Designing a minibinder against a bacterial CENP-V/GFA domain-containing protein

A tryptophan near the target's C-terminus is the landmark of this site, lying among phenylalanines, prolines and acidic side chains. The target is a bacterial CENP-V/GFA domain-containing protein, and the binder has 78 residues, with two helices facing it. All structures and binding outcomes here are computed, and none has been checked by experiment.

Target sequence: MSHSYDGGCDHIHTRAEHDPIDNHTCHCSVCKRVTGQDTTHVVFFKHGDVAVDHPEKLNRQPFNDQNPNGPLELCTCADCGTPIMLDDKQSRIRAVVPNLMGFGSSIPDASYHAFYDPATGEPKPNDGRPVHEGLRPDFVWPEPS

Starting binder: GSNFSSEELERMIRAVRAQIEELMDLQFEVVPELARLLGGSAPSPEDQQRVNRILQRLLRRNRERLRELQEELARANQ

Modelled complex:
Amino acid sequence: MSHSYDGGCDHIHTRAEHDPIDNHTCHCSVCKRVTGQDTTHVVFFKHGDVAVDHPEKLNRQPFNDQNPNGPLELCTCADCGTPIMLDDKQSRIRAVVPNLMGFGSSIPDASYHAFYDPATGEPKPNDGRPVHEGLRPDFVWPEPS
Amino acid sequence: GSNFSSEELERMIRAVRAQIEELMDLQFEVVPELARLLGGSAPSPEDQQRVNRILQRLLRRNRERLRELQEELARANQ
Repeated sequence: MSHSYDGGCDHIHTRAEHDPIDNHTCHCSVCKRVTGQDTTHVVFFKHGDVAVDHPEKLNRQPFNDQNPNGPLELCTCADCGTPIMLDDKQSRIRAVVPNLMGFGSSIPDASYHAFYDPATGEPKPNDGRPVHEGLRPDFVWPEPS
Repeated sequence: GSNFSSEELERMIRAVRAQIEELMDLQFEVVPELARLLGGSAPSPEDQQRVNRILQRLLRRNRERLRELQEELARANQ
């Protein structure tokens, strides 16, 4: 029995048909710059598990504005500008930021801290969850869909 | 102490930060590139973990360099 999750905006409905494959609090500099927040809740789904009902309404831009050849695209609604998903150019994952992409509280809390950089002077998280300087060590990339 | 001006140190810090961001993106690119080179299949979990450990060591080295430059800049601004 699998869960499903719904997000999006008034113009584009996003649906994930299965549970996430990774669920972390991101401490990386790109997320901090893009969101303006100290940390960002980022959730990975297998690429084929996430669909949008109006893909023709998506604008796409590099997620890392300082690396246009980077792996992720930020997809936004062309009508209202709401962020919809992060789409992997190699079709392995689709990622969401639940509070910014309309998923509400349906997605479980993050299970670990990713991309913590001790050189920033940011205090190490002390909430009992694992802390890694990248993705969790046992993360395995799914096959492209 | 430092042989570099504050302006030079600030440029070096920006360069190292950019390198750290590239290394973070490469975690996404190196694993898929290896899978592509091996015939389109994802590498084994063990190989993926080995590649990730190498990339994490490179990230740590660059983060240590960043910290050293930031400390040097702080001394230069005294």

That tryptophan is target W141. Each trial alters the current lead, initially the starting binder, and is compared with it. Substitutions always refer to binder residues.

1. Q: Binder Q48, in helix 2, hydrogen-bonds to the backbone of target W141. Is Q48V predicted to bind less well than the current lead? A: Yes, less well. The variant finds no reliable placement on the target. Valine is short and has no polar group, so it presumably cannot replace that bond.

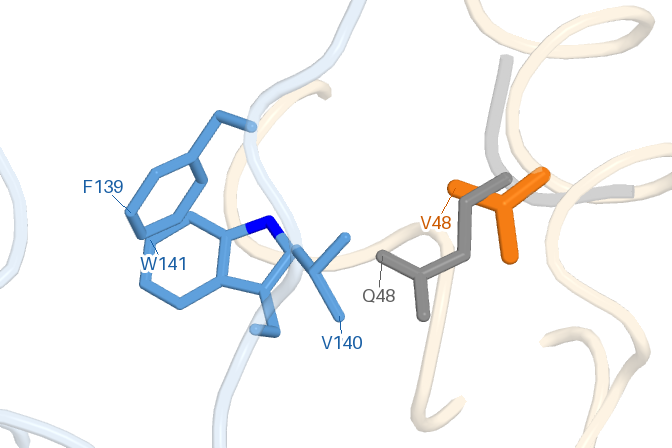
Q48V beside target F139, V140 and W141, with the old side chain gray, the new one orange and target residues blue. Dashes in these pictures mark polar contacts in a single prediction; the text goes by what most predictions agree on, which may be fewer bonds.

2. Q: Q48M replaces the same glutamine, the partner of target W141's backbone. Is it predicted to be affinity-enhancing, affinity-reducing or neutral? A: Affinity-reducing, and again the binding position is uncertain. Methionine has glutamine's reach without its amide, which suggests that length alone is insufficient.

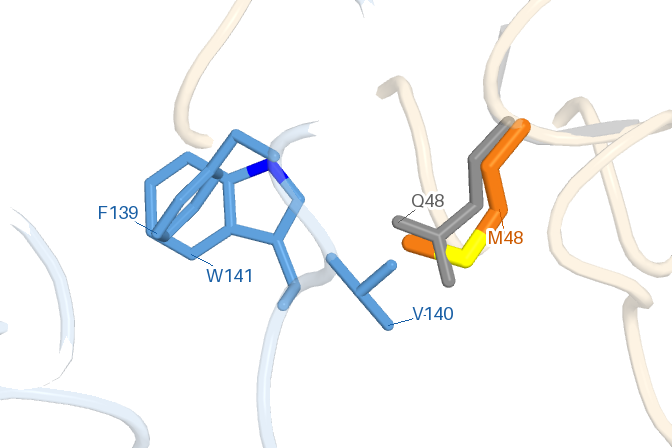
Q48M beside target F139, V140 and W141.

3. Q: Binder M24, in helix 1, rests against target C28 and F115. True or false: M24V and the current lead bind about equally in the model? A: True, and the lead stays. Valine keeps F115 but leaves C28, while binder E21 gains a hydrogen bond to target N64. A smaller hydrophobic side chain seems adequate here.

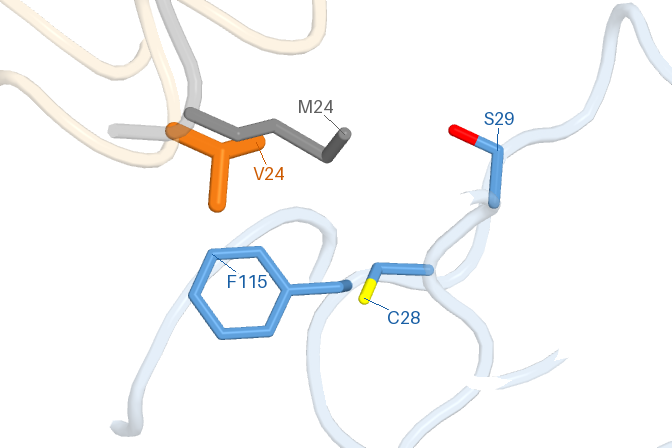
M24V with target C28, S29 and F115.

4. Q: Binder F28, in helix 1, nestles among target F44, P71, L72 and W141, and its backbone hydrogen-bonds to target R92. Would swapping in F28I improve predicted binding? A: No, it is a lateral change and is not kept. Isoleucine retains everything except F44, while binder Q27 loses touch with target F115. This hydrophobic patch apparently does not require an aromatic ring.

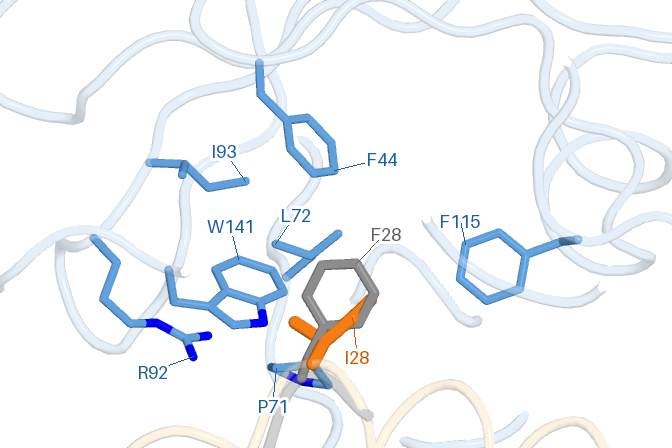
F28I among target F44, P71, L72, R92 and W141.

5. Q: Q48K returns to the glutamine that bonds to target W141's backbone. Is this variant expected to bind less well than the current lead? A: Yes, and it cannot be placed with confidence. Lysine can donate hydrogen bonds, but it is longer and charged. With valine and methionine also falling short, the geometry of the neutral amide probably matters.

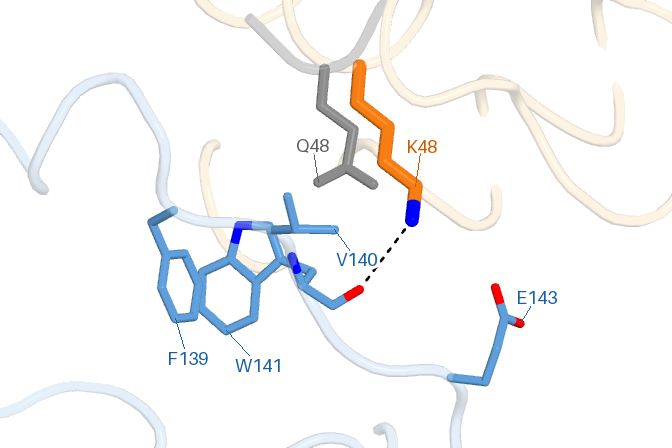
Q48K near target F139, V140, W141 and E143.

6. Q: Binder D25, in helix 1, hydrogen-bonds to target N64 and N67 and lies against P71. How does the model classify the effect of D25I on affinity? A: Affinity-reducing, with no dependable bound arrangement. Isoleucine cannot accept hydrogen bonds from the asparagines, and its greasy bulk may suit this polar spot poorly.

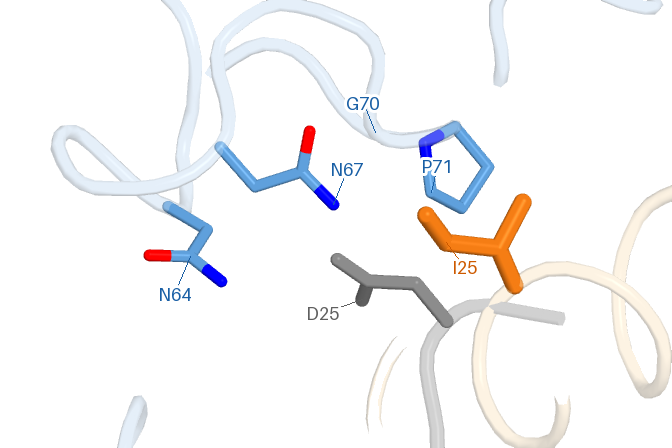
D25I with target N64, N67, G70 and P71.

7. Q: Binder Q49, in helix 2, only grazes target P137 and D138. The claim is that Q49A has about the same predicted binding as the current lead. True or false? A: False; the variant is worse, and its position on the target is unresolved. Such light contacts do not readily explain the loss.

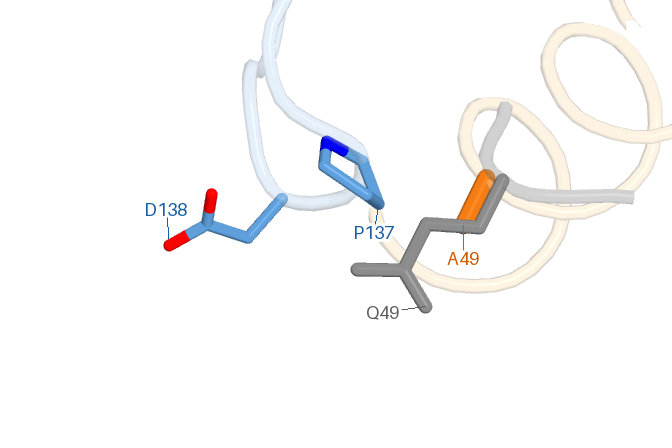
Q49A near target P137 and D138.

8. Q: Binder A42, in a loop, just brushes target E143. Would A42S be a predicted improvement? A: No, a sideways move, so alanine stays. Serine makes no lasting contact with the target and is probably too short to engage the glutamate.

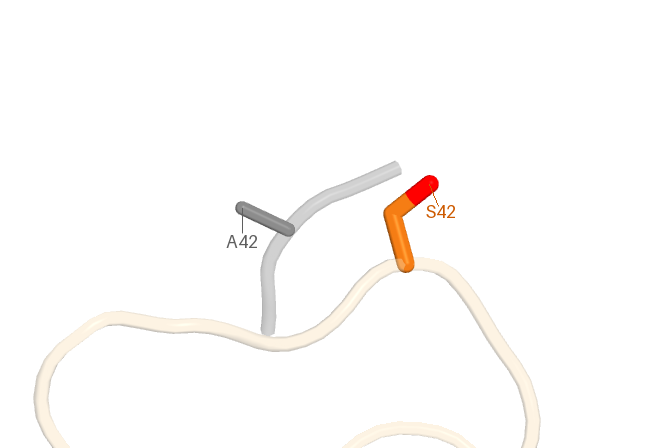
A42S, with the old binder laid onto the new pose and no target residue near enough to draw.

9. Q: Binder R63, in helix 2, lies against target D117, forms salt bridges with D117 and E133, and hydrogen-bonds to the E133 backbone. Does R63N bind less well in the model? A: No, it binds better and becomes the current lead. Asparagine gives up those bonds and sits against target D117 and P118. Binder Q27 shifts from target F115 to L135, while binder N52 gains a hydrogen bond to target P137's backbone and binder E21 one to target N64. Removing the long arginine may let the helices settle more favorably.

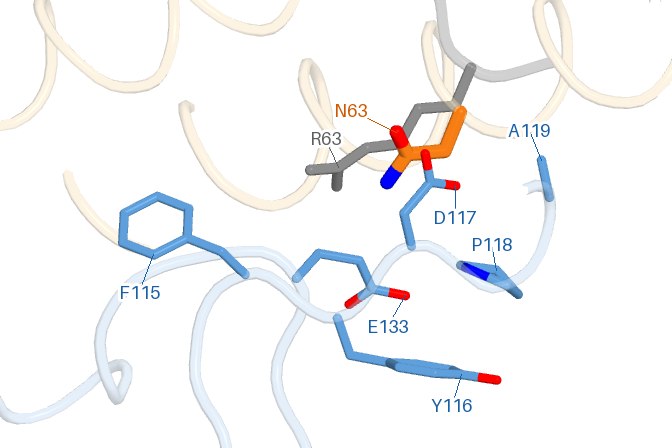
R63N with target D117, P118, A119 and E133.

10. Q: Binder F28 occupies the patch of target F44, P71, L72 and W141, binder E29 skims target N69, G70 and P71, and binder N63 meets target D117 and P118. Is F28M+E29A+N63Y computed to enhance affinity, reduce it or leave it alone? A: It reduces it. Methionine keeps the phenylalanine's contacts, alanine touches target P71 and bonds through its backbone to Q90, and tyrosine adds target E133. Despite these and other gains, binder Q27 loses its hold on target L135, and binder E21 its bond to target N64. No single substitution can be blamed.

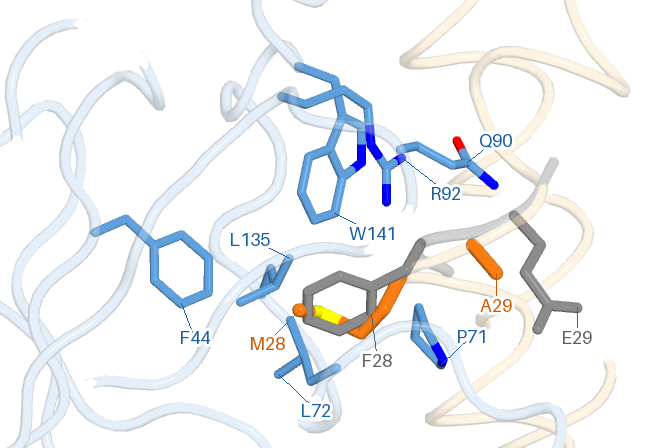
F28M and E29A with target F44, P71, L72, Q90 and W141.

11. Q: Binder R53, in helix 2, makes only glancing contact with target P137. True or false: R53N leaves predicted binding about equal? A: False; it is far worse, with no trustworthy placement. The contact does not account for so large a drop. Arginine's charge near target D138, or its greater tendency to form a helix, might contribute.

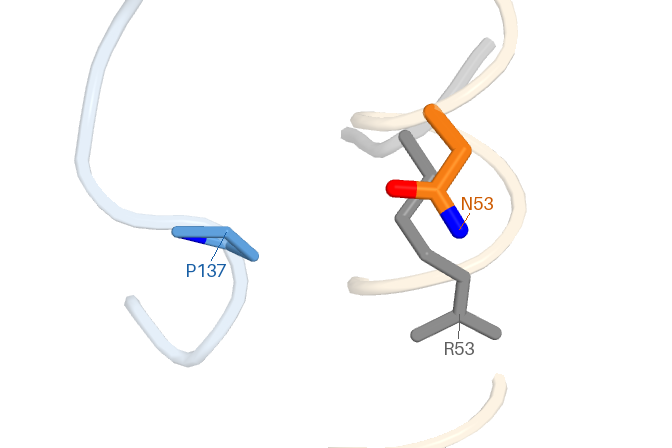
R53N beside target P137.

12. Q: Binder Q27, in helix 1, leans on target L135 and hydrogen-bonds to its backbone, while its own backbone bonds to target W141. Would Q27L improve modelled binding? A: No, it is a large setback, and the model cannot settle on a complex. Leucine lacks the amide and has a different shape, but without a reliable structure the cause remains open.

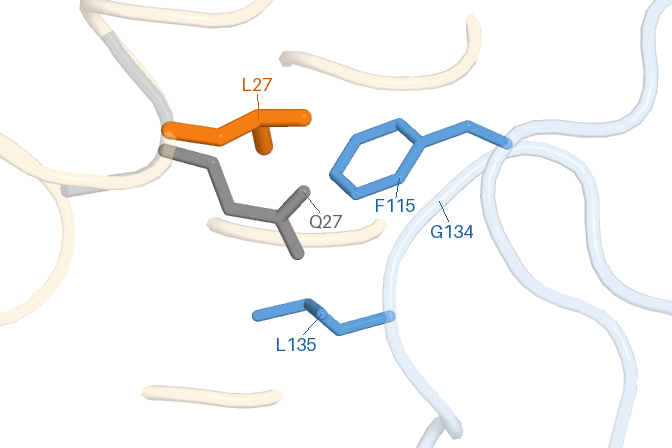
Q27L with target F115, G134 and L135.

13. Q: Binder L59, in helix 2, presses against target F115 and E133. Is L59K predicted to bind less well than the current lead? A: Yes. Lysine trades that packing for a hydrogen bond to the E133 backbone. Among other shifts, binder Q27 slips off target L135 and binder N63 bonds to target D117. Nonpolar cover seems more useful here than a charged tip, even beside a glutamate.

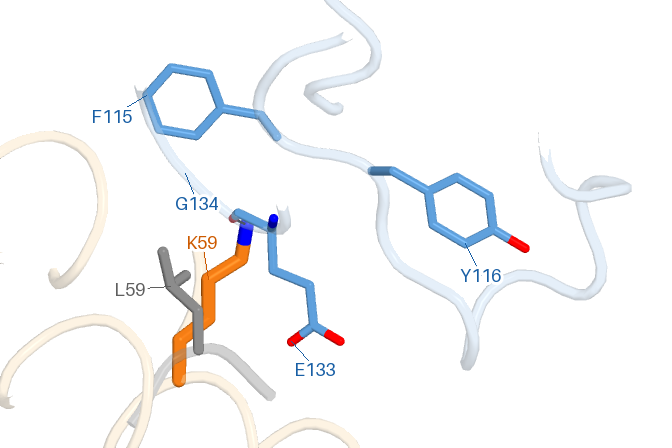
L59K with target F115, Y116, E133 and G134.

14. Q: A42K alters the loop alanine that lightly touches target E143. Is its predicted effect affinity-enhancing, affinity-reducing or neutral? A: Affinity-enhancing, and it becomes the current lead. Lysine lies along E143 and forms a salt bridge with it, likely supplying the reach and charge that alanine and serine lack. Binder E29 gains a hydrogen bond to target Q90, while binder D25 loses its bond to target N64.

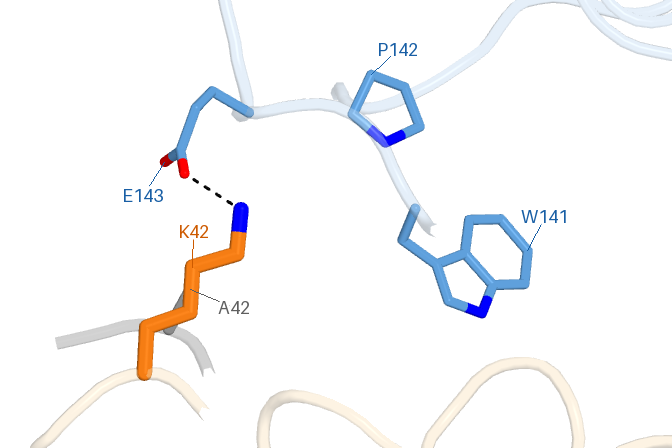
A42K with target W141, P142 and E143.

15. Q: Binder K42 now contacts target E143 and pairs with its charge. The claim is that K42I binds about equally in the model. True or false? A: False; it binds far worse. Isoleucine still touches E143, but the salt bridge is gone. Binder N52 also lets go of target P137, and binder E29 of target Q90. The charge appears valuable, though these wider losses may add to the drop.

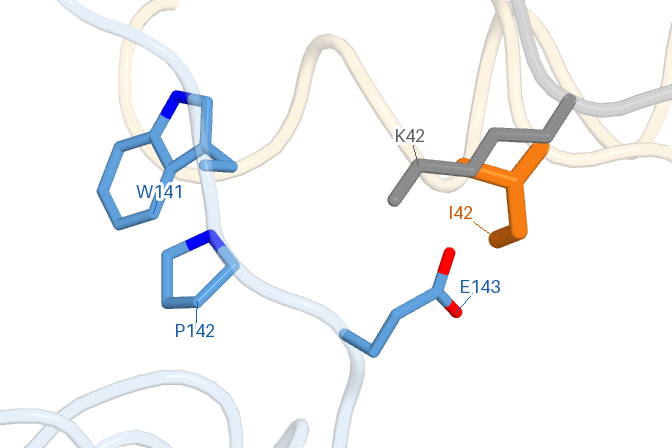
K42I with target W141, P142 and E143.

16. Q: Binder Q56, in helix 2, rests on target H132 and E133. Would moving to Q56N improve predicted binding? A: Yes, and it becomes the current lead. Asparagine hydrogen-bonds to the backbone of target E133, G134 and L135. Being one carbon shorter probably puts its amide at a suitable distance from this stretch of main chain.

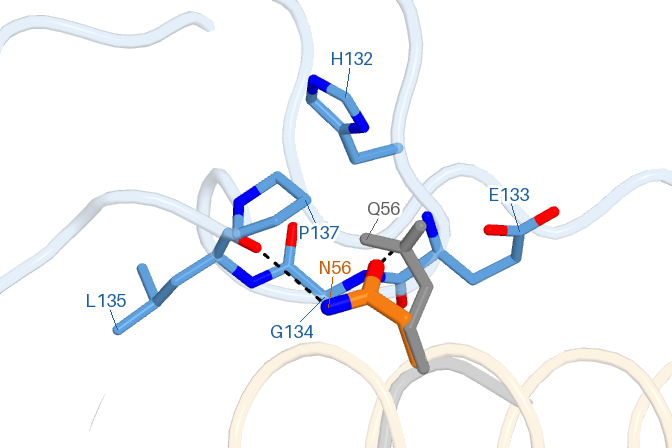
Q56N along target H132, E133, G134 and L135.

17. Q: Binder Q27 touches target F115 and L135 and bonds to the L135 backbone, binder F28 sits among target F44, P71, L72 and W141, and binder N63 adjoins target D117 and P118. Is Q27I+F28W+N63L expected to bind less well? A: No, it binds better, and all three substitutions carry forward. Isoleucine keeps F115 and L135 without the side-chain bond, tryptophan keeps all but F44, and leucine adds target E133. The backbone bonds from binder positions 27 and 28 persist, while binder E21 loses its polar links to target S29, R33 and N64. Better hydrophobic fit is plausible, but no substitution can be credited alone. The amide at 27 is evidently dispensable in this combination, so leucine's earlier result may reflect shape or context.

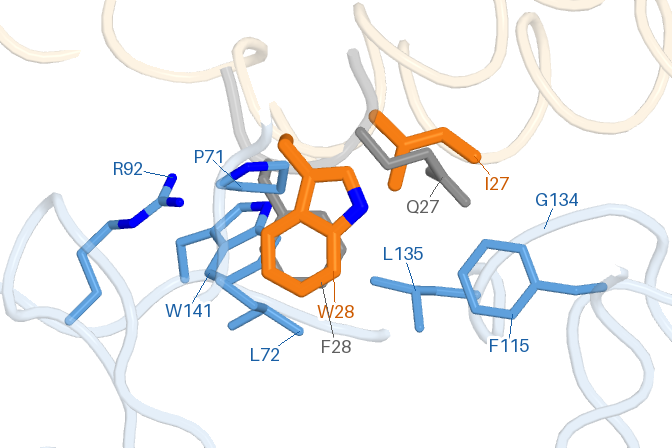
Q27I and F28W with target P71, L72, F115, L135 and W141.

18. Q: Binder N52, in helix 2, lies against target P137 and hydrogen-bonds to the backbone of P137 and F139. How is N52Q classified for predicted affinity? A: Strongly affinity-reducing, with no credible bound structure. The amide remains, but the extra carbon likely pushes it out of register with the target backbone.

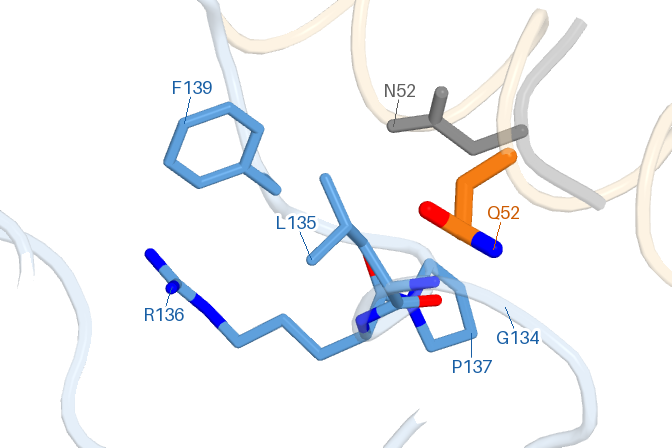
N52Q, with the variant laid onto the earlier design's pose, near target L135, R136, P137 and F139.

19. Q: Binder L59 now rests against target E133. True or false: L59R and the current lead are predicted to bind about equally? A: False; the variant is far worse. Arginine touches E133 and bonds to its backbone, but forms no salt bridge. Binder L63 loses target E133, and binder W28 its backbone bond to target Q90. As with lysine, a long charged side chain seems to unsettle the surrounding fit.

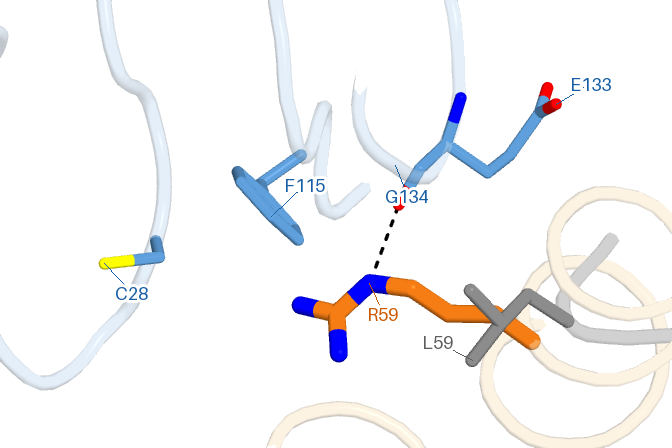
L59R with target C28, F115, E133 and G134.

The best design overall comes from trial 17 and carries Q27I+F28W+A42K+Q56N+R63L relative to the start. It is predicted to bind far better than the starting binder, with a confidently modelled interface.

Final binder: GSNFSSEELERMIRAVRAQIEELMDLIWEVVPELARLLGGSKPSPEDQQRVNRILNRLLRRNLERLRELQEELARANQ

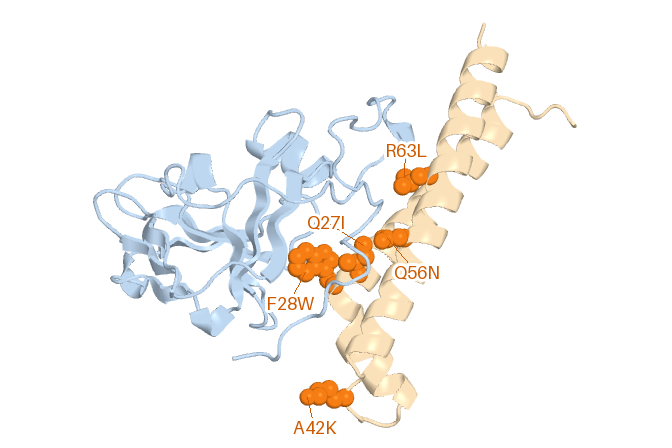
The whole final complex, with the target pale blue, the binder pale orange and side chains that differ from the start as orange spheres.

What does this target want from a binder? On helix 1, the predictions favor hydrophobic side chains: binder M24 and I27 against target F115, I27 also against L135, W28 against P71, L72 and W141, and V31 against W141. Positions 24 and 28 tolerate smaller hydrophobic residues, while isoleucine at 27 and tryptophan at 28 are supported only together with leucine at 63.

On helix 2, they favor neutral amides of matched length facing the target backbone from G134 to W141: glutamine at binder positions 48 and 49, and asparagine at 52 and 56. Farther along, binder L59 covers target E133, and L63 covers D117, P118 and E133. In the binder's loop, lysine at 42 pairs with target E143.

The predictions argue against replacing binder Q48, lengthening N52, shortening Q49 or R53, putting isoleucine at 25 or 42, or introducing leucine alone at 27. They also discourage adding positive charge merely because an acid is near: lysine is favored at 42, but leucine beats both lysine and arginine at 59, and asparagine beats arginine at 63.